# Side-chain swaps in an antibody Fv against a helix-turn-helix protein

The target was a helix-turn-helix DNA binding domain protein from an unclassified Nitunavirus.

Target sequence: MQSKTTMQILHDHMMAIQKIDWICKRARIHGVDIDDIAEIEEMVDLALGRDKEVREGMKERYGHK

Starting Fv, with VH and VL each numbered sequentially: VH: QVQLVQSGAEVKKPGSSVKVSCKASGGSFSYRAVSWVRQAPGQGLEWMGWILPRYDITNYAQKFQGRVIITADESSNTAYMELNSLKSEDTAVYYCAKGIRVISGFSGYEYIFALDIWGQGTMVTVSS VL: DIVLTQTPLSLPVSLGDQASISCRSSQSLLDSDGINRLHWYLQKPGQSPKLLIYKASDRDSGVPDRFSGSGSGTDFTLKISRVEAEDLGVYFCSQDDRSARLTFGAGTKLELK

Here is the predicted structure of the unmutated complex.
């Protein structure tokens, strides 16, 4: 198991903010879609460092058993 | 506005493989499950499997485990279904379809595998 | 696998009739979140299936209000209050259990007398 470095955390924050900004701009032009919210929540999970836990939960809930 | 466009009809020999494509336009591709469902002539609907493209998570019907491979390419908004070791019983129309995603609670989404958008279907004929 | 049994398999009607189609599940489809994971589709001749009802009773976007779904657990019903010509075709119920594996009923053909 590997923890994120300070530089990786900063990168993830900047990526998340940029992507959320883009999603919001797209939604203003084309209207809000429920999948826009899913995209935003994924970026929030990335920034909060819970993206790995979420992916593992998705595999457990929906993956082939 | 959301559309799924599938590749064209195919005629195959027993023992061969087929790979059907399903390209999404309009709306999100990565955050919805893409299912593959087939229908033999004059028969009902048979679910084969699905993929969650964003997570690269697959689930296959037991009947097709080991013969079907479902993949997705987020950059092209395209899902693929490959069926190997074809038999005459595999003659069918193959559909791709997108599932519904719902908001559940404050912190998550629940997938409901109700298939709200369907492709036009791809006829695959397996004959010797 | 969960087996869905539809009745009747064929339903002859006149236009304007009320129609009722049953779907029975071999196991309860009511999940721990209180959602009945049962969905209804219509397939018109020569067309792809189209979603009508999901979660037992929720109409999909653009589906007329003459379609209604009801039921819970193992017994579900699709009703059409006044059948129109565009309603003719084969109706399928479907389920997606907690394992996210899908099955379909055998279908009910709605056809003119």

All structures and effects described here were computed, and none was measured in an experiment.

## VH R101K, V102I and I103K

The first mutant combined R101K, V102I and I103K in CDR-H3 and ranked better than the starting design. VH R101 had rested against target A38. Lysine kept that contact, added a salt bridge to target E42 and made a backbone hydrogen bond with target D35. VH K103 traded the isoleucine's packing on target I34 and I37 for packing on E41 and a salt bridge to D45, while VH I102 only grazed target A38.

Lysines plausibly suited this acidic helix, but the pose also shifted, and no single swap could take the credit. This mutant became the reference, the design on which further swaps were made and judged.

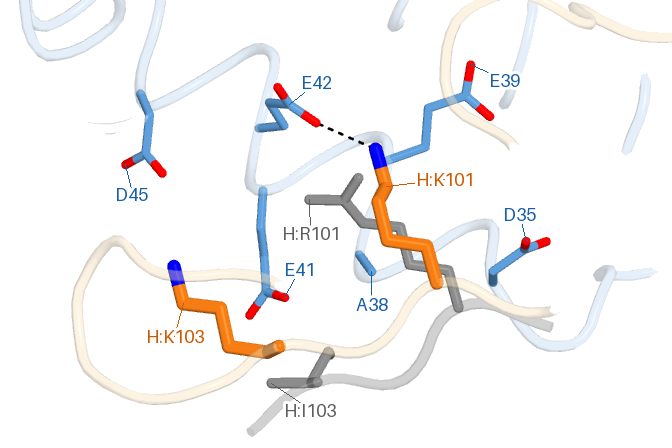
VH R101K and I103K near target D35, A38, E41, E42 and D45, with old side chains gray, new ones orange and target residues blue. In every panel, a dashed line is a polar contact in that particular model; the description keeps to bonds found in a majority of the models.

## VH K101N and I102P, VL L102F

Predicted binding was weaker with VH K101N, VH I102P and VL L102F. The mutant could not be placed reliably on the target, so its contacts were unknown. Asparagine removed the charge that had paired with target E42, and proline may have constrained CDR-H3. VL L102 had made no lasting target contact.

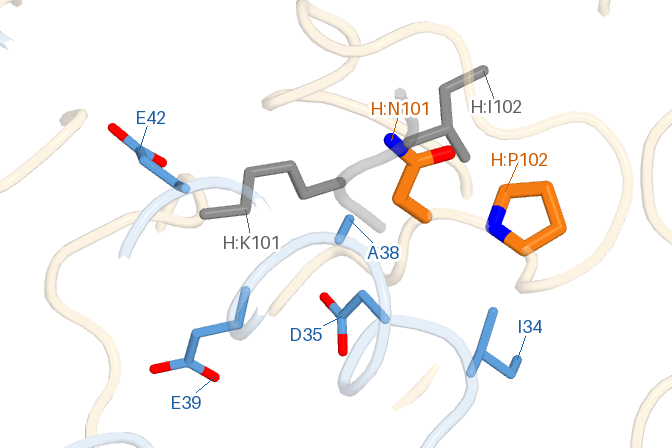
VH K101N and I102P with target I34, D35, A38, E39 and E42.

## VH I100T, K101N and K103I

The mutant carrying VH I100T, K101N and K103I came out behind in the prediction. Threonine only brushed target I34, where isoleucine had packed. VH N101 lost the salt bridge to target E42 and the backbone hydrogen bond to D35. VH I103 packed on target I37 and E41 but could not pair with D45. Losing both positive charges beside an acidic surface was a likely cost, although the looser packing may also have mattered.

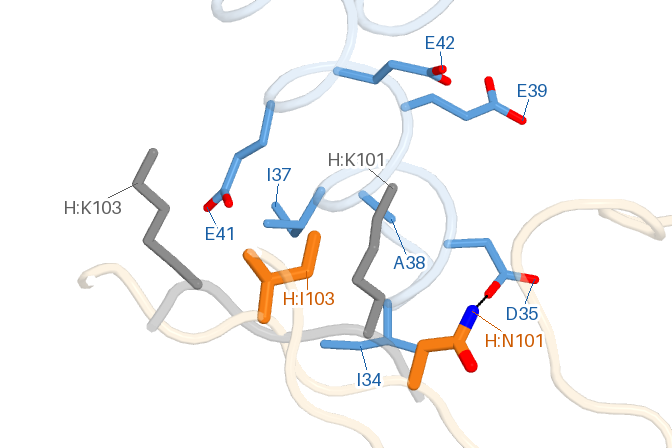
VH K101N and K103I with target I34, D35, I37, E41 and E42.

## VH Y31D, K101Y and E110W

Together, VH Y31D, K101Y and E110W gave a far poorer predicted binder. No dependable pose emerged. The swaps removed the salt bridges from VH K101 to target E42 and from VH E110 to target R61. They also put a carboxylate at VH 31, where tyrosine had lain against target E39 and E42, so repulsion may have added to the damage.

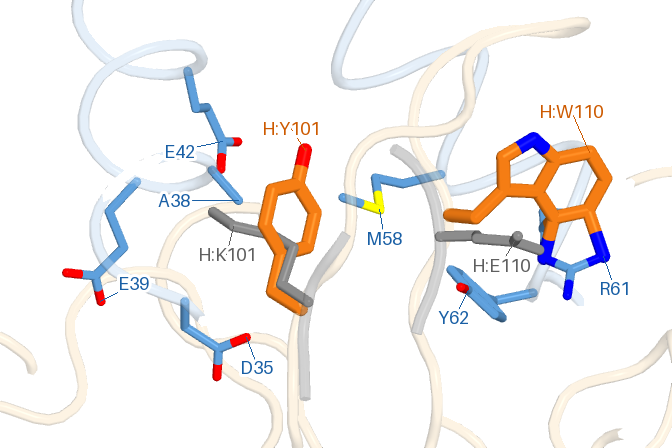
VH E110W and K101Y with target D35, A38, E42, R61 and Y62.

## VH E110Y and F113G, VL R37T

The combination of VH E110Y, VH F113G and VL R37T ranked far worse. Its placement on the target was uncertain. VH E110 had paired with target R61, whereas VL R37 had held a like charge near that arginine. VH F113 had no stable target contact in the reference, but replacing a ring with flexible glycine could have unsettled CDR-H3. The three effects could not be separated.

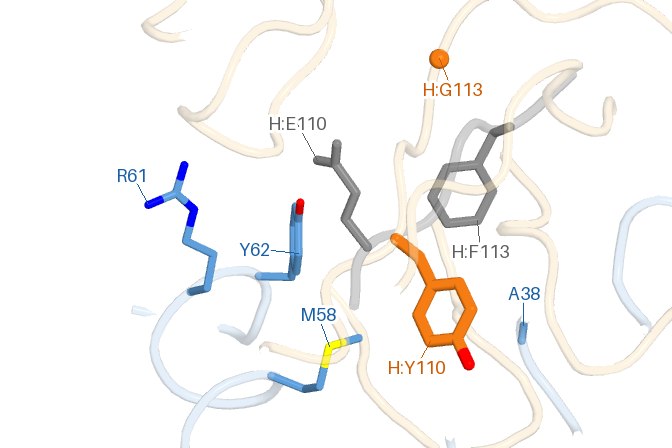
VH E110Y and F113G with target A38, M58, R61 and Y62.

## VH Y31S

VH Y31S left predicted binding about the same. The CDR-H1 tyrosine had packed against target K19, E39, E42 and M43, and serine replaced all this with a hydrogen bond to E39. Elsewhere, the salt bridge from VH R54 to target D51 disappeared. The ring apparently contributed less than its broad contact suggested, or the new bond made up for it. The reference was kept.

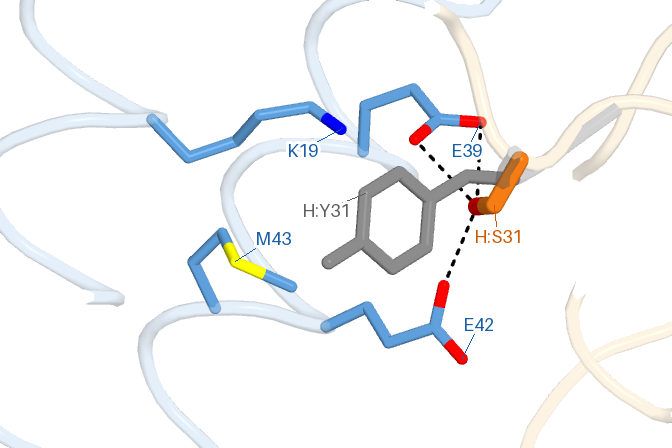
VH Y31S with target K19, E39, E42 and M43.

## VH Y55A and D116S, VL A100I

A mutant with VH Y55A, VH D116S and VL A100I was expected to reduce affinity sharply. It yielded no trustworthy model of the complex. VH Y55, in CDR-H2, had hydrogen-bonded to target E42 and packed against R55 and M58, roles that alanine could hardly fill. VL A100 had sat against target Y62, where isoleucine may have been too bulky. VH D116 had only skimmed target I34.

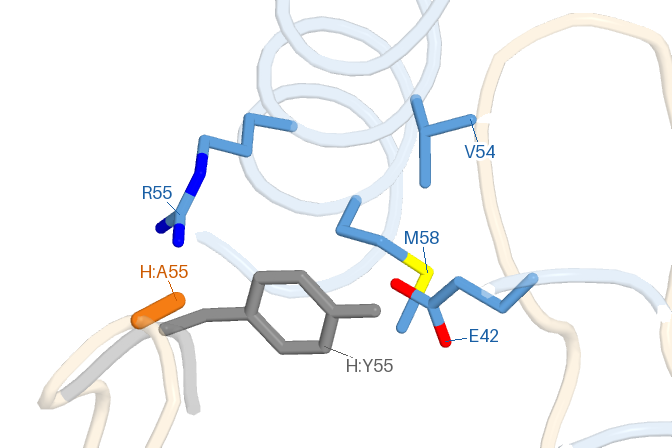
VH Y55A with target E42, V54, R55 and M58.

## VH K103F

On its own, VH K103F made a poorer predicted binder. The lysine had lain along target E41 and formed a salt bridge with D45, and with phenylalanine the pose became uncertain. This single swap supported a preference for a flexible, positive side chain beside those carboxylates, consistent with both earlier mutants that changed VH 103.

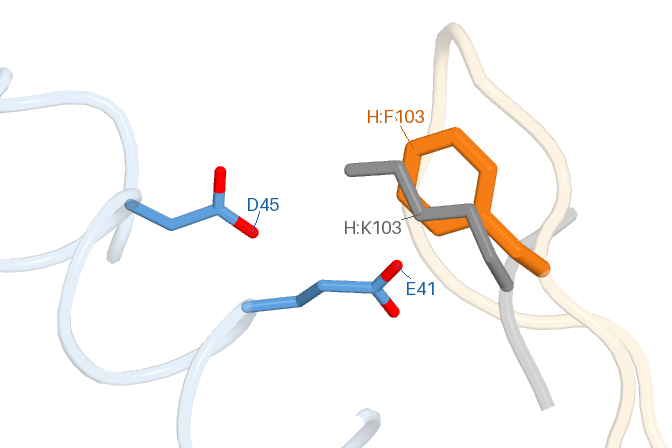
VH K103F with target E41 and D45.

## VH R32Y

The ranking hardly moved with VH R32Y. Arginine had formed salt bridges with target D35 and E39 but had also been close to the positive target R26. Tyrosine made only a glancing contact with E39. Attraction and repulsion vanished together and may have roughly cancelled. The swap was not carried forward.

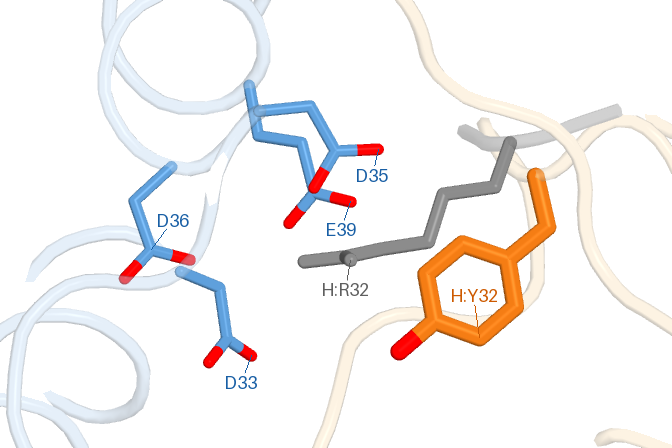
VH R32Y with target D33, D35, D36 and E39.

## VH Y31F

VH Y31F came out about level with the reference in the prediction. Phenylalanine still packed on target E39 but no longer on K19, E42 or M43. Taken with the serine mutant, this suggested that neither the tyrosine's hydroxyl nor its ring was essential. The reference again stood.

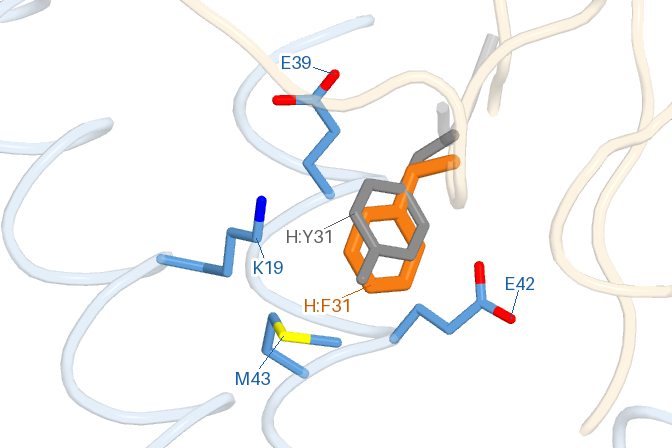
VH Y31F with target K19, E39, E42 and M43.

## VH S28Y

With VH S28Y, predicted affinity was essentially unchanged. Serine had made no persistent contact in the reference, while tyrosine reached target K19 and W22. The salt bridge between VH R54 and target D51 was lost, as in the other level mutants. Added contact thus brought no net gain, and the swap was set aside.

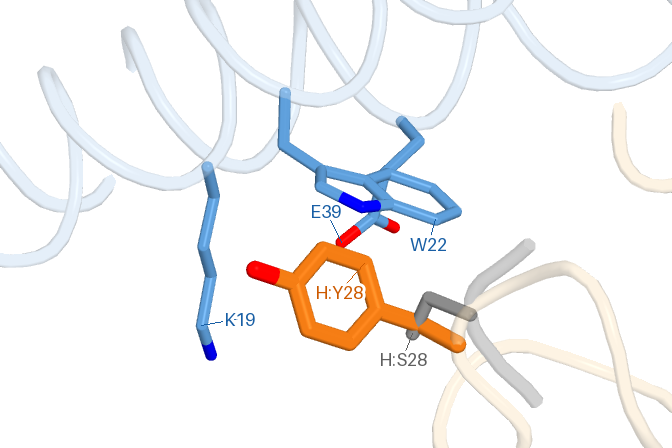
VH S28Y with target K19, W22 and E39.

## VH R32K

Predicted binding was stronger with VH R32K. Lysine preserved the salt bridges to target D35 and E39, and in this model it avoided the close approach to target R26. One reading was that it kept the attraction with less repulsion, whereas tyrosine had given up both. This mutant became the new reference.

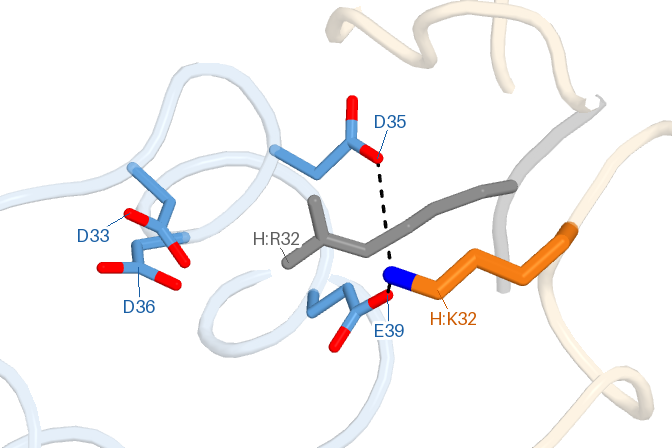
VH R32K with target D33, D35, D36 and E39.

## VH G26V, Y31S and E110Y

VH G26V, Y31S and E110Y jointly came out ahead in the prediction. Glycine at VH 26 had scarcely reached target W22, whereas valine packed on target R26 and H30. VH V2 also gained a backbone hydrogen bond with target D33. VH S31 again exchanged ring packing for a hydrogen bond to target E39. VH Y110 gave up the glutamate's salt bridge to target R61 and hydrogen bond to Y62, packing against R61 instead.

Y31S had been neutral alone, which pointed toward the other swaps without isolating either. The result also suggested that E110Y alone did not explain the earlier large loss with VH F113G and VL R37T. All three swaps entered the reference.

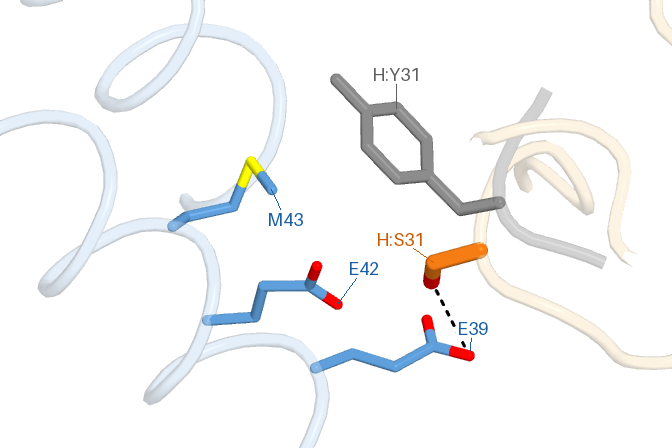
VH Y31S with target E39, E42 and M43.

## VH Y55S, Y110F and Y111R

The mutant with VH Y55S, Y110F and Y111R fell far behind in the prediction. No reliable pose was found. Serine removed the ring that had lain on target R55 and M58, while Y110F removed only a hydroxyl. VH Y111 had packed on target M58 and Y62, with a backbone hydrogen bond to Y62. Arginine there probably fitted those side chains poorly and may have been repelled by target R61.

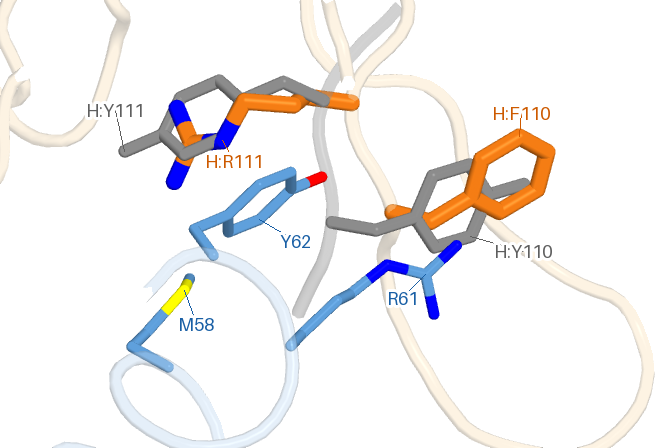
VH Y111R and Y110F with target M58, R61 and Y62.

## VL D60F

VL D60F, in CDR-L2, was expected to enhance affinity. Aspartate had made only slight contact with target I34, and phenylalanine packed against it. A nonpolar ring likely suited this hydrophobic loop residue, which lay between the acidic D33 and D35, better than another carboxylate did. The swap was kept.

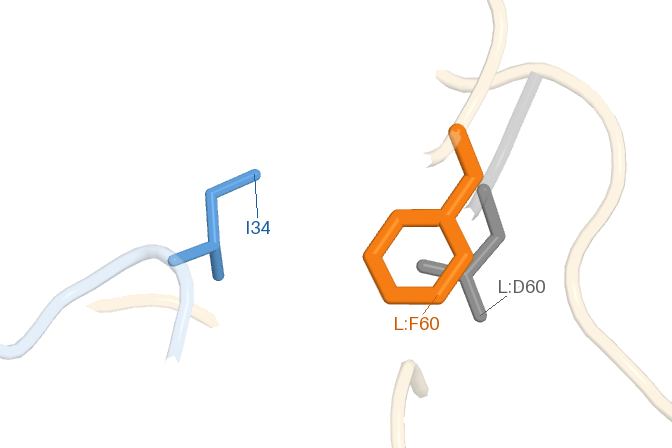
VL D60F with target I34.

## The resulting Fv

The best design overall carried VH G26V, Y31S, R32K, R101K, V102I, I103K and E110Y, plus VL D60F. It ranked far better than the start, and its interface was predicted with confidence.

Final sequence: VH: QVQLVQSGAEVKKPGSSVKVSCKASVGSFSSKAVSWVRQAPGQGLEWMGWILPRYDITNYAQKFQGRVIITADESSNTAYMELNSLKSEDTAVYYCAKGIKIKSGFSGYYYIFALDIWGQGTMVTVSS VL: DIVLTQTPLSLPVSLGDQASISCRSSQSLLDSDGINRLHWYLQKPGQSPKLLIYKASDRFSGVPDRFSGSGSGTDFTLKISRVEAEDLGVYFCSQDDRSARLTFGAGTKLELK

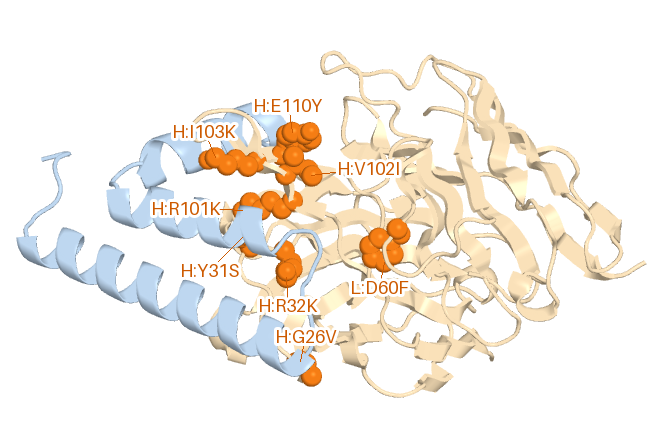
The whole final complex, with the target pale blue, the Fv pale orange and side chains that differ from the start as orange spheres.

## What the predictions favored against this target

The predictions favored positive side chains along the target's acidic stretch: VH K32 at D33, D35 and E39, VH K98 at D35, VH R54 and K101 at E42, and VH K103 at D45. Single swaps supported lysine at VH 32 and 103. However, K32 lay near target R26 again in the final model, so relief of repulsion remained a tentative explanation.

Nonpolar contact was favored at target I34, supplied by VH I100, VL Y54 and VL F60. VH V26 packed on target R26 and H30. Aromatic rings covered the target's C-terminal helix, with VH Y55 on R55 and M58, VH Y110 on R61, and VH W50 and Y111 on Y62. VH 28 tolerated serine or tyrosine, and VH 31 tolerated either of these or phenylalanine.

The changes to avoid were removing the lysine charges at VH 101 and 103, shrinking VH Y55, replacing VH Y111 or F113, and placing carboxylates against the acidic surface. Most of these warnings came from combined swaps, so they were less certain for any one position.